# Shaping a minibinder against an Algoriphagus phosphohistidine phosphatase

The target was a phosphohistidine phosphatase from Algoriphagus, possibly just one domain of the protein. Its binding site consisted mostly of loops and helices surrounding a pocket lined with arginines and histidines. All structures and outcomes here came from computed predictions of the interface, not from measured affinities.

Target sequence: MKKIILVRHAKSSWEKPFLRDHDRPLAERGIKAAPEMGKRLKSRNIEPDLILSSTAERAKSTAQLISKELQQSDALVRLDKNLYHASPPTLLSIIRKLPESLETVLLVGHNPGLNDLANQWGASLENLPTAAVYAVKANSTWTDFNADKVEFWFYDFPKNKA

Starting binder, 77 residues: QLSSEARRLLLAMRRALERGDLAELRRLYREYRAFYREAQQQGLEEEAEFIELIAVAEILDEFLEDEEDEEYEEEQQ

Predicted complex (target, then binder):
């Protein structure tokens, strides 16, 4: 059983407009939201084998804050520049190249690619919120991972008052 | 064609963000999403000039998310 948790980076800051997009940091709300979402993942007993993140500062920081709440080593956070504004075909290519020994992977990235991939997997989202998590399972290898094999697992986001 | 449309959208989004023009931002985001789908069909969505557009569009998206949150909070009062 392979498990993917899509994570949109938390709210980013525009306070330093001279920074390149890649280097924009989290906003204060994002710094608070990412740990909260990490706590919710921990309450689900989620123990990822890998946290794979875009190199963008906002995604990296989100991944690191979530890893800390899951009481995971920073070594589980790996950066991949190809996740920076990746489209759904690129996201799927990255997923299909994951080592088969991994079972549970968090994938931290950006809209619209994450939103569109979630919708290809059966969501009906107009917009995946910042710091949202969209999770699926598949009885498949990573190499053969595809929409026709995924089963919805859970969806959550900071303002969700379930 | 697509590269000139990407540049037009990029510049329009930057101007609308500077002005805080919510109606224009919502209209431009819808237009951008249709354009993004078209660019994907041609395999162009990850070219350098389209990445710049996508980056600005994500800022616009985050800005619109904030406005939706404020509307929801006002309705709860």
């Amino acid at each position: 059983m392979k498990k993917i948790i899509l994570v949109r980076h938390a709210k980013s800051s525009w306070e330093k407009p001279f920074l390149r997009d890649h280097d924009r940091p989290l906003a204060e709300r994002g710094i608070k939201a990412a740990p909260e979402m990490g706590k919710r993942l921990k309450s689900r007993n989620i123990e990822p084998d890998l946290i794979l993140s875009s190199t963008a500062e906002r995604a990296k920081s989100t991944a690191q804050l979530i890893s800390k709440e899951l009481q995971q080593s920073d070594a589980l956070v790996r950066l991949d520049k190809n996740l920076y504004h990746a489209s759904p075909p690129t996201l799927l290519s990255i997923i299909r190249k994951l080592p088969e020994s991994l079972e549970t992977v968090l994938l931290v990235g950006h809209n619209p690619g994450l939103n569109d991939l979630a919708n290809q997997w059966g969501a009906s989202l107009e917009n995946l919120p910042t710091a949202a998590v969209y999770a699926v399972k598949a009885n498949s290898t990573w190499t053969d991972f595809n929409a026709d094999k995924v089963e919805f697992w859970f969806y959550d986001f900071p303002k969700n008052k379930a | 064609q697509l590269s000139s449309e990407a540049r037009r959208l990029l510049l329009a989004m930057r101007r609308a963000l500077e002005r805080g023009d919510l109606a224009e931002l919502r209209r431009l985001y819808r237009e951008y999403r249709a354009f993004y789908r078209e660019a994907q069909q041609q395999g162009l969505e990850e070219e350098a000039e389209f990445i710049e557009l996508i980056a600005v569009a994500e800022i616009l998206d985050e800005f619109l998310e904030d406005e939706e949150d404020e509307e929801y909070e006002e309705e709860q009062q």

Each variant applied swaps to the baseline, the best design up to that point. The binder met the target through helix 2, helix 3 and the loop between them.

## The acidic face of helix 3

The first variant was R33T/E62D/E65A/E73L. The binder's Arg33, on helix 2, had paired with target Asp116. On helix 3, Glu62 had bonded to target Lys11, Ser12 and Arg24, Glu65 to Lys11 and Thr130, and Glu73 to Lys159. The modelled interface deteriorated sharply. Thr33 and Leu73 lost contact, Ala65 only grazed the target, and Asp62 reached Lys11 and Thr130 but not Ser12 or Arg24. Losing so many polar links was probably costly.

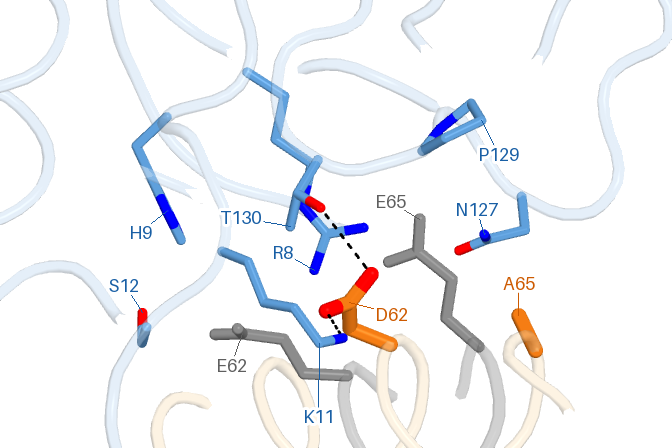
E62D and E65A near target Lys11, Ser12 and Thr130, with old side chains gray, new ones orange and target residues blue. In every panel, a dashed line is a polar contact in that particular model; the text counts only contacts that most of the models share.

E62Q/E73R removed the acids that had paired with target Arg24 and Lys159. Predicted binding was weaker. Gln62 kept the hydrogen bonds to target Ser12 but could not form a salt bridge, while Arg73 sat near the target's like-charged Arg29. This basic surface seemed to prefer negative partners.

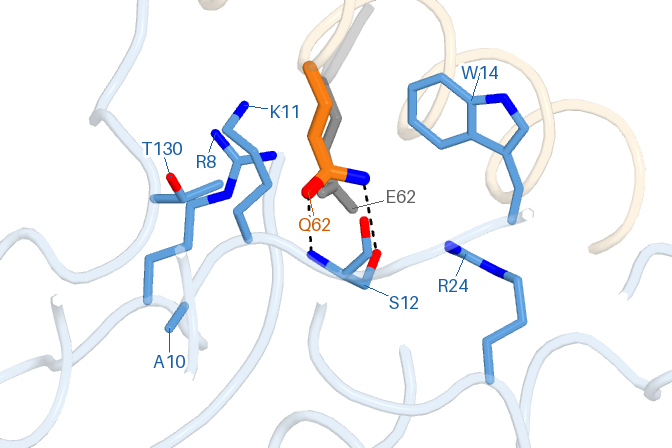
E62Q beside target Lys11, Ser12 and Arg24.

R33D/D66E altered the binder's salt bridges to target Asp116, from Arg33, and to Lys11 and Arg29, from Asp66. The score was essentially unchanged, and the baseline stayed. Asp33 made no lasting contact, Glu66 still paired with target Arg29, and the binder's Gln40 picked up Asp116. The Arg33 bridge therefore appeared dispensable here.

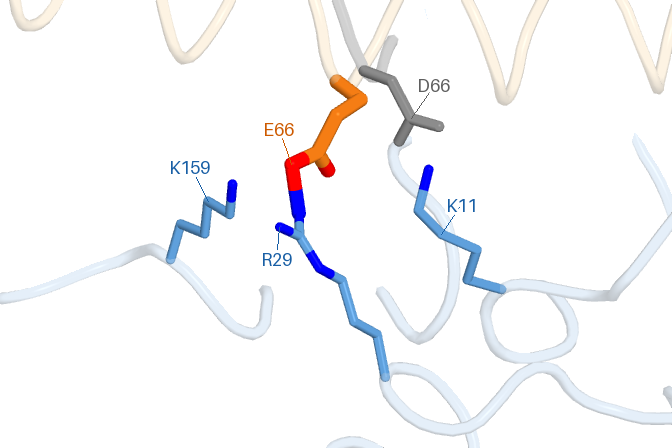
D66E with target Lys11, Arg29 and Lys159.

## The connecting loop and neighboring helices

Y32R/E46L replaced a helix 2 tyrosine that had brushed target Pro112 and a loop glutamate that had hydrogen-bonded to Ser87 and Thr90. The variant was far inferior by the score. Arg32 rested against the proline, Leu46 lost contact, and the binder's Glu58 lost its bridge to target Arg8. An added positive charge near the basic pocket, or a loop side chain unable to hydrogen-bond, may have contributed.

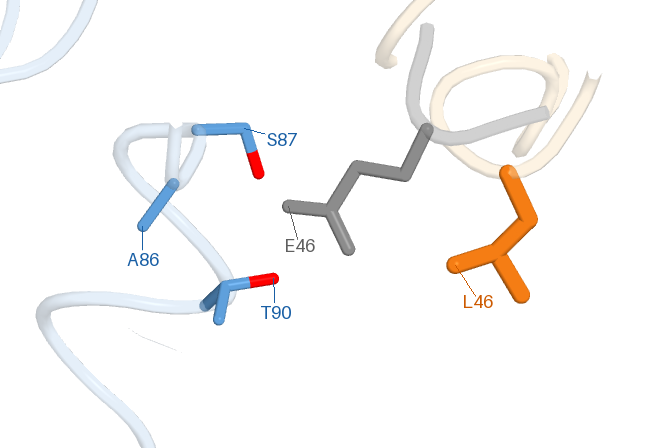
E46L near target Ser87 and Thr90.

In E45D/E46R/I51V/D69S, both loop glutamates had bonded to target Ser87, while on helix 3 Ile51 had touched His85 and Asp69 had touched Lys159. Predicted binding held about level, so nothing was carried forward. Asp45 kept Ser87, Arg46 found the backbone of target Tyr84, Ser69 bonded to Lys159, and Val51 lost contact. Evidently the loop could accommodate other polar arrangements.

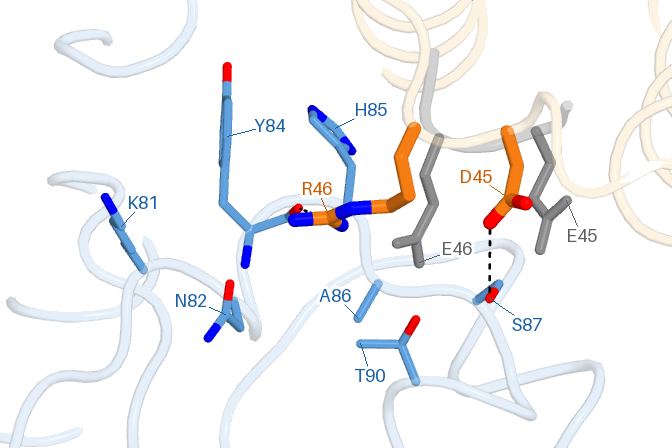
E45D and E46R near target Tyr84, Ser87 and Thr90.

Y32M/R33M/A55L/E58M reached into the pocket. Binder Tyr32 and Arg33 had faced target Pro112 and Asp116, and Ala55 had nestled against Asp21 and His85. Glu58, midway along helix 3, had bonded to the target's Arg8, Arg58, His9 and His110. The swaps were predicted to destabilize the complex greatly. Met32 lost contact, Met33 touched Pro112, and Leu55 lay against target Tyr84 and His85. Met58 entered the pocket without polar bonds, probably a poor substitute for a carboxylate among arginines.

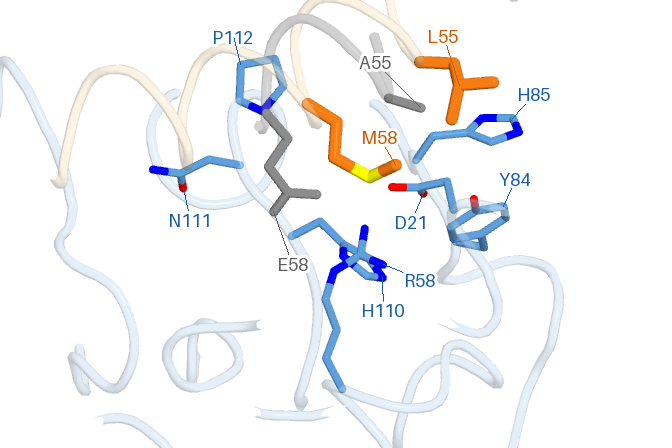
A55L and E58M among target Asp21, Arg58, His85 and His110.

Y32W/I59T/E65D/D69N changed residues that had met target Pro112, Trp14 and Arg24, Lys11 and Thr130, and Lys159, respectively. Predicted binding was much weaker. Trp32 made no stable contact, Thr59 kept both its partners, and Asn69 shifted to target Arg29. Asp65 only skimmed Thr130, suggesting that the right charge was insufficient on a side chain one carbon shorter.

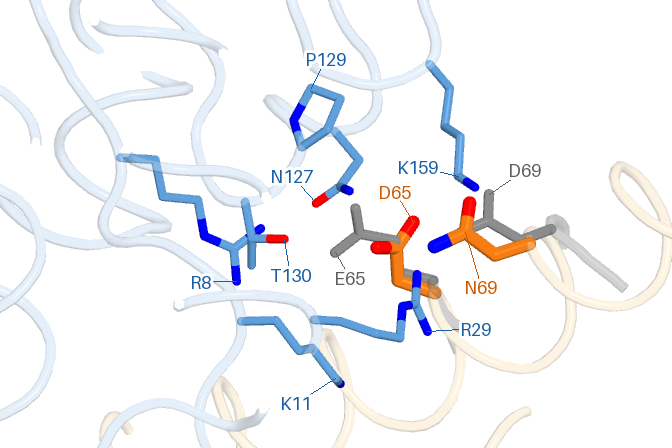
E65D and D69N near target Lys11, Arg29, Thr130 and Lys159.

## Helix 2 and the target's prolines

Y32F/Q40V changed two loosely engaged residues: Tyr32 had skimmed target Pro112, and Gln40 had hovered near Ser87, Pro88, Pro89 and Asp116. The modelled interface improved, and this variant became the baseline. Phe32 settled against Pro112 and Val40 against Pro89, plausibly because nonpolar side chains suit proline rings. Binder Glu58 and Asp61 also gained bonds to target Asn111, while Glu46 let go of Ser87. Neither swap could be credited alone.

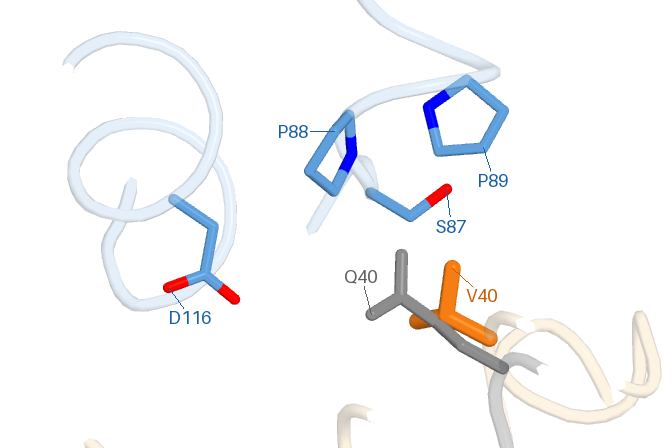
Q40V beside target Ser87, Pro88 and Pro89.

## The pocket and its rim

I59L/D69E made conservative changes where binder Ile59 had touched target Trp14 and Arg24, and Asp69 had paired with Lys159. Predicted binding hardly moved, and the baseline stood. Leu59 kept Trp14 and Glu69 kept the salt bridge, which likely explained the tie.

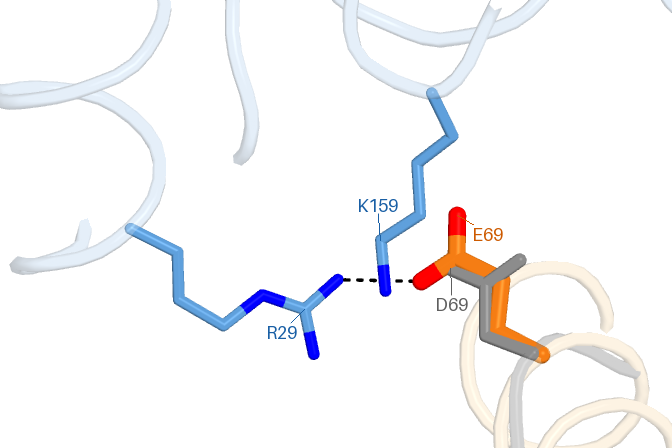
D69E near target Arg29 and Lys159.

E58F/F63L replaced the glutamate bonded within the pocket and a helix 3 phenylalanine that had come to lie on target Trp14. The swaps were predicted to destabilize the complex severely. Phe58 retained only target His85, Leu63 lost contact, and binder Ala55 came away from its partners. A bulky, uncharged ring probably could neither satisfy the pocket's arginines nor let the helix sit close.

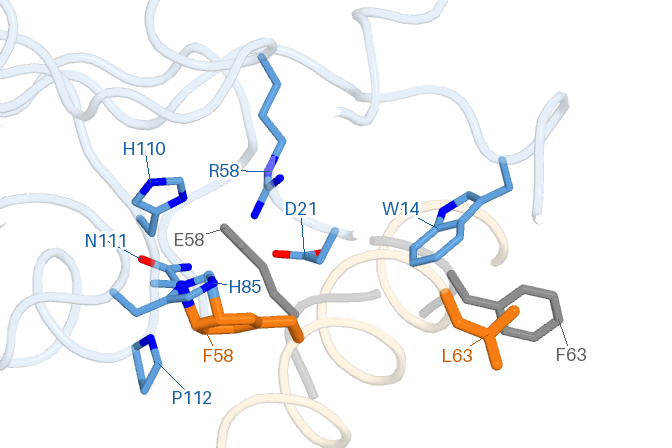
E58F and F63L with target Trp14, Arg58, His85 and His110.

In Y36V/E46Q/A55L/D69W, the old residues had contacted target Pro112, Thr90, Asp21 and His85, and Lys159, in that order. The modelled interface deteriorated markedly. Val36 scarcely reached Pro112, Gln46 lost contact, and Trp69 lay against target Arg29 and Lys159 without a salt bridge. Leu55 kept its neighbors, but binder Glu58 lost target Arg8 and His9. Less bulk at position 36 or crowding at 55 could have unsettled the fit.

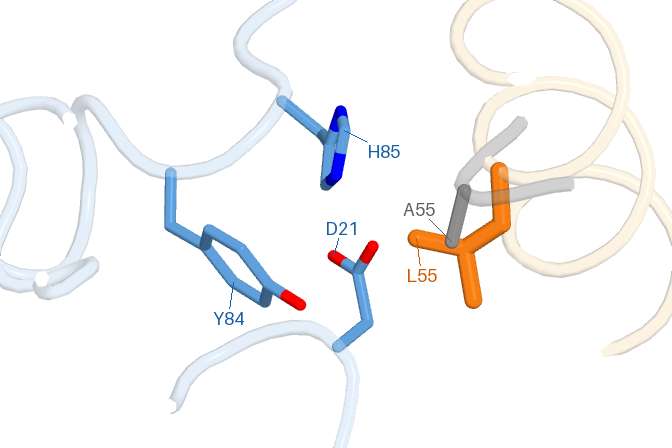
A55L beside target Asp21, Tyr84 and His85.

R37N/I59S replaced a helix 2 arginine at the fringe of target Asp116 and the isoleucine against Trp14 and Arg24. The variant scored about even and was not kept. Asn37 remained peripheral, while Ser59 touched Trp14 and hydrogen-bonded to Arg24. Position 59 apparently did not require a hydrophobic side chain.

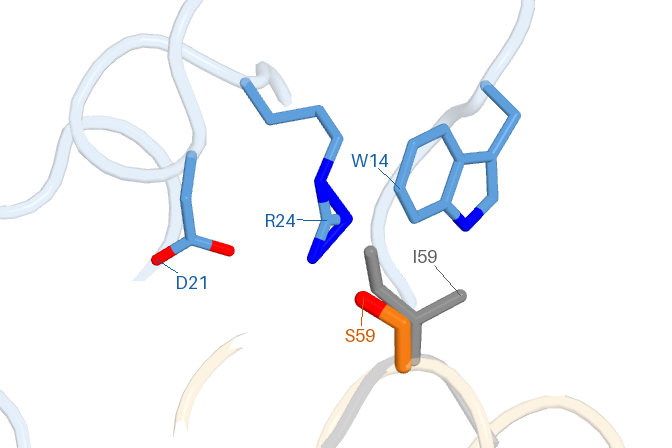
I59S with target Trp14, Asp21 and Arg24.

Y36T/E45H/D66E/E73Q altered binder Tyr36 on target Pro112, Glu45 on Ser87, Asp66 on Lys11 and Arg29, and Glu73 on Lys159. It was inferior by the score. His45 touched Ser87 and Pro89 without a hydrogen bond, Glu66 kept only Lys11, and Gln73 lost its bridge. Both Thr36 and the binder's Phe32 came off Pro112, hinting that the tyrosine had supported a shared aromatic patch.

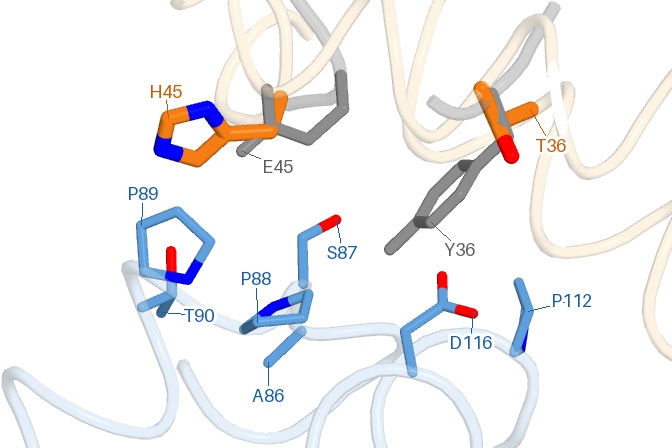
Y36T and E45H near target Ser87, Pro89 and Pro112.

E45D/E58I/F63Y/E73Q changed the binder's links to target Ser87, the pocket, Trp14 and Lys159. Predicted binding fell steeply. Asp45 held Ser87, but Tyr63 lost Trp14, Gln73 drifted toward target Arg29, and Ile58 touched only His85. Once again, the likeliest cause was a nonpolar residue leaving the pocket's charges unpaired.

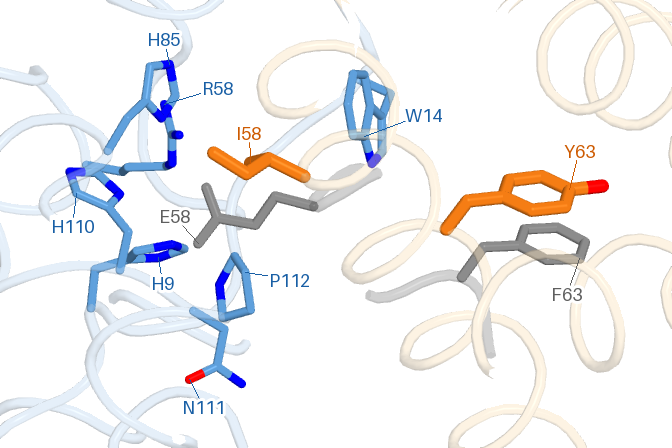
E58I and F63Y with target His9, Trp14, Arg58 and His85.

## Helix 3 along the target's Trp14 and Asn127

S3L/I59L/D61N/F63V combined a change at binder Ser3, away from the interface on helix 1, with changes on helix 3. Ile59 had touched target Trp14 and Arg24, Phe63 had touched Trp14, and Asp61 had bonded to Arg8 and Asn111. The swaps were predicted to stabilize the complex and together formed the new baseline. Leu3 made no contact, while Leu59 and Val63 preserved the existing ones. Asn61 hydrogen-bonded to target Arg8 and Asn127, and binder Glu65 gained a bridge to Arg8. That rearrangement may have helped, though no swap was isolated.

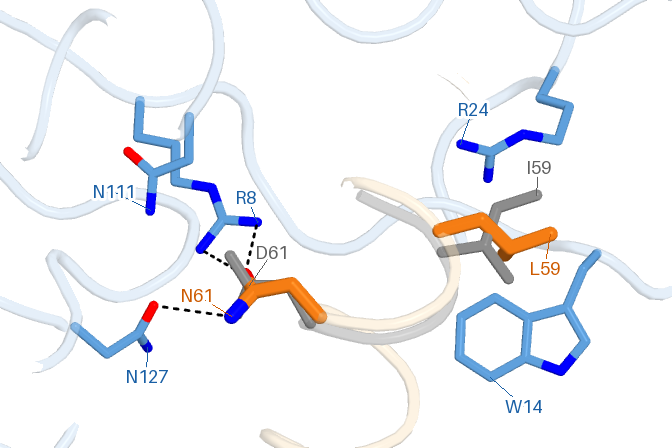
I59L and D61N near target Arg8, Trp14, Arg24 and Asn127.

R33Q/N61D/E62Q/E65D changed binder Arg33, which had met target Pro112 and Asp116, and Asn61, bonded to Arg8 and Asn127. It also changed Glu62 and Glu65, whose partners had included target Arg24, Lys11 and Thr130. The variant was greatly inferior by the score. Gln33 turned to the backbone of target Glu126, and Asp61 kept both partners. Gln62 lost Arg24 and Asp65 lost its whole network, again suggesting that charge and reach mattered there.

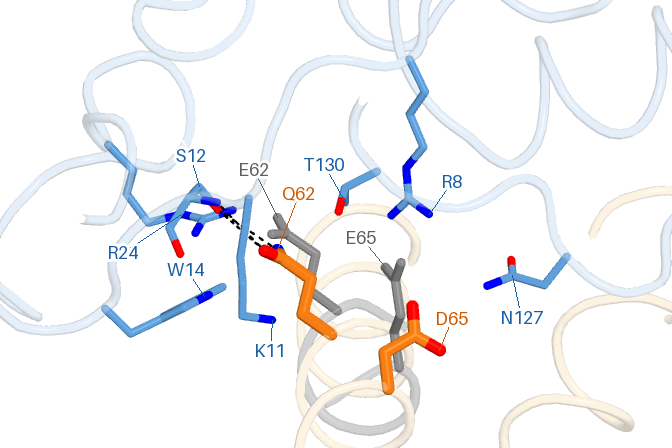
E62Q and E65D near target Lys11, Ser12, Arg24 and Thr130.

## Both flanks of the pocket

In F32Y/R33G/E46G/V63E, binder Phe32 and Arg33 had rested on target Pro112, with Arg33 also bridging to Asp116. Glu46 had bonded to Thr90, and Val63 had touched Trp14. The modelled interface deteriorated heavily. Tyr32 stayed on the proline, both glycines lost contact, and Glu63 only grazed Trp14. Binder Glu58 also lost target His110 and Asn111. Glycine may have loosened helix 2, and a carboxylate was probably a poor match for tryptophan.

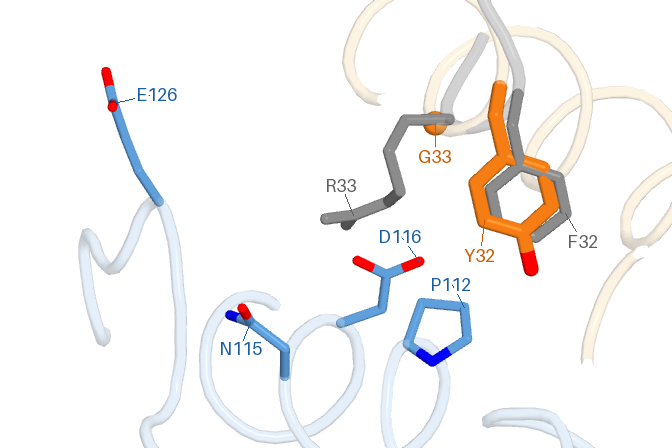
F32Y and R33G near target Pro112 and Asp116.

V40L/E45G/L59I/N61E altered contacts with target Pro89, Ser87, Trp14 and Arg24, and Arg8 and Asn127, respectively. Predicted binding was weaker. Leu40 moved to target Pro88, Gly45 lost contact, Ile59 kept its partners, and Glu61 formed a bridge to Arg8. Meanwhile binder Glu58 lost target His110 and Glu62 lost Arg24, so the longer acid may have disturbed its neighbors.

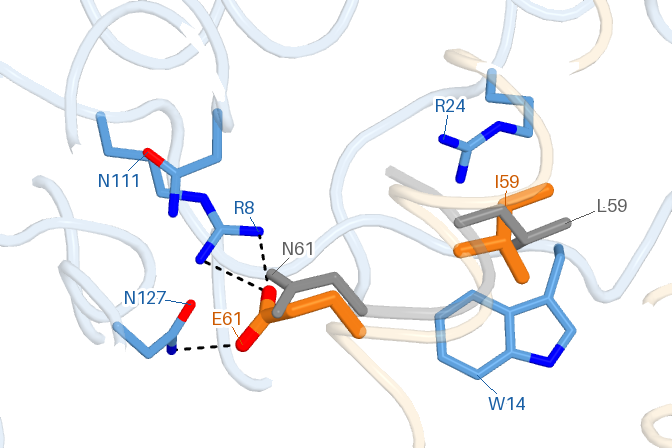
L59I and N61E with target Arg8, Trp14, Arg24 and Asn127.

## What the target wants from a binder

The best design carried Y32F/Q40V and S3L/I59L/D61N/F63V. It was far superior to the start by the score, and its interface was predicted with confidence.

Final binder: QLLSEARRLLLAMRRALERGDLAELRRLYREFRAFYREAVQQGLEEEAEFIELIAVAELLNEVLEDEEDEEYEEEQQ

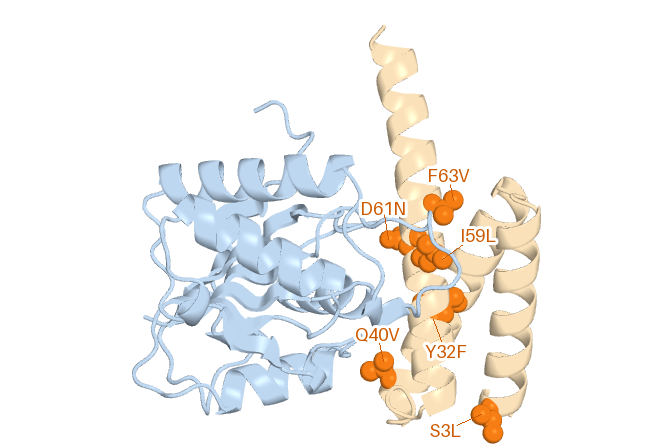
The final complex, with the target pale blue, the binder pale orange and side chains differing from the start as orange spheres.

The predictions favored glutamates along binder helix 3: Glu58 in the target's arginine and histidine pocket, Glu62 at Ser12 and Arg24, and Glu65 at Lys11 and Thr130. Every variant replacing one of these scored lower, as did those replacing Glu73 opposite target Lys159, although other swaps always came along.

Around these acids, the models favored binder Phe32, Tyr36 and Val40 against the target's prolines, a small Ala55 against His85, and nonpolar contact with Trp14 from position 63. Asn61 suited target Arg8 and Asn127, and a hydrogen-bonding loop suited Ser87 and Thr90. Binder positions 33, 37, 59, 66 and 69 tolerated some changes.

The predictions argued against hydrophobic residues at binder position 58, shortened or neutralized acids at 62 and 65, extra bulk at 55, a smaller side chain at 36, and positive charge facing the target's basic surface.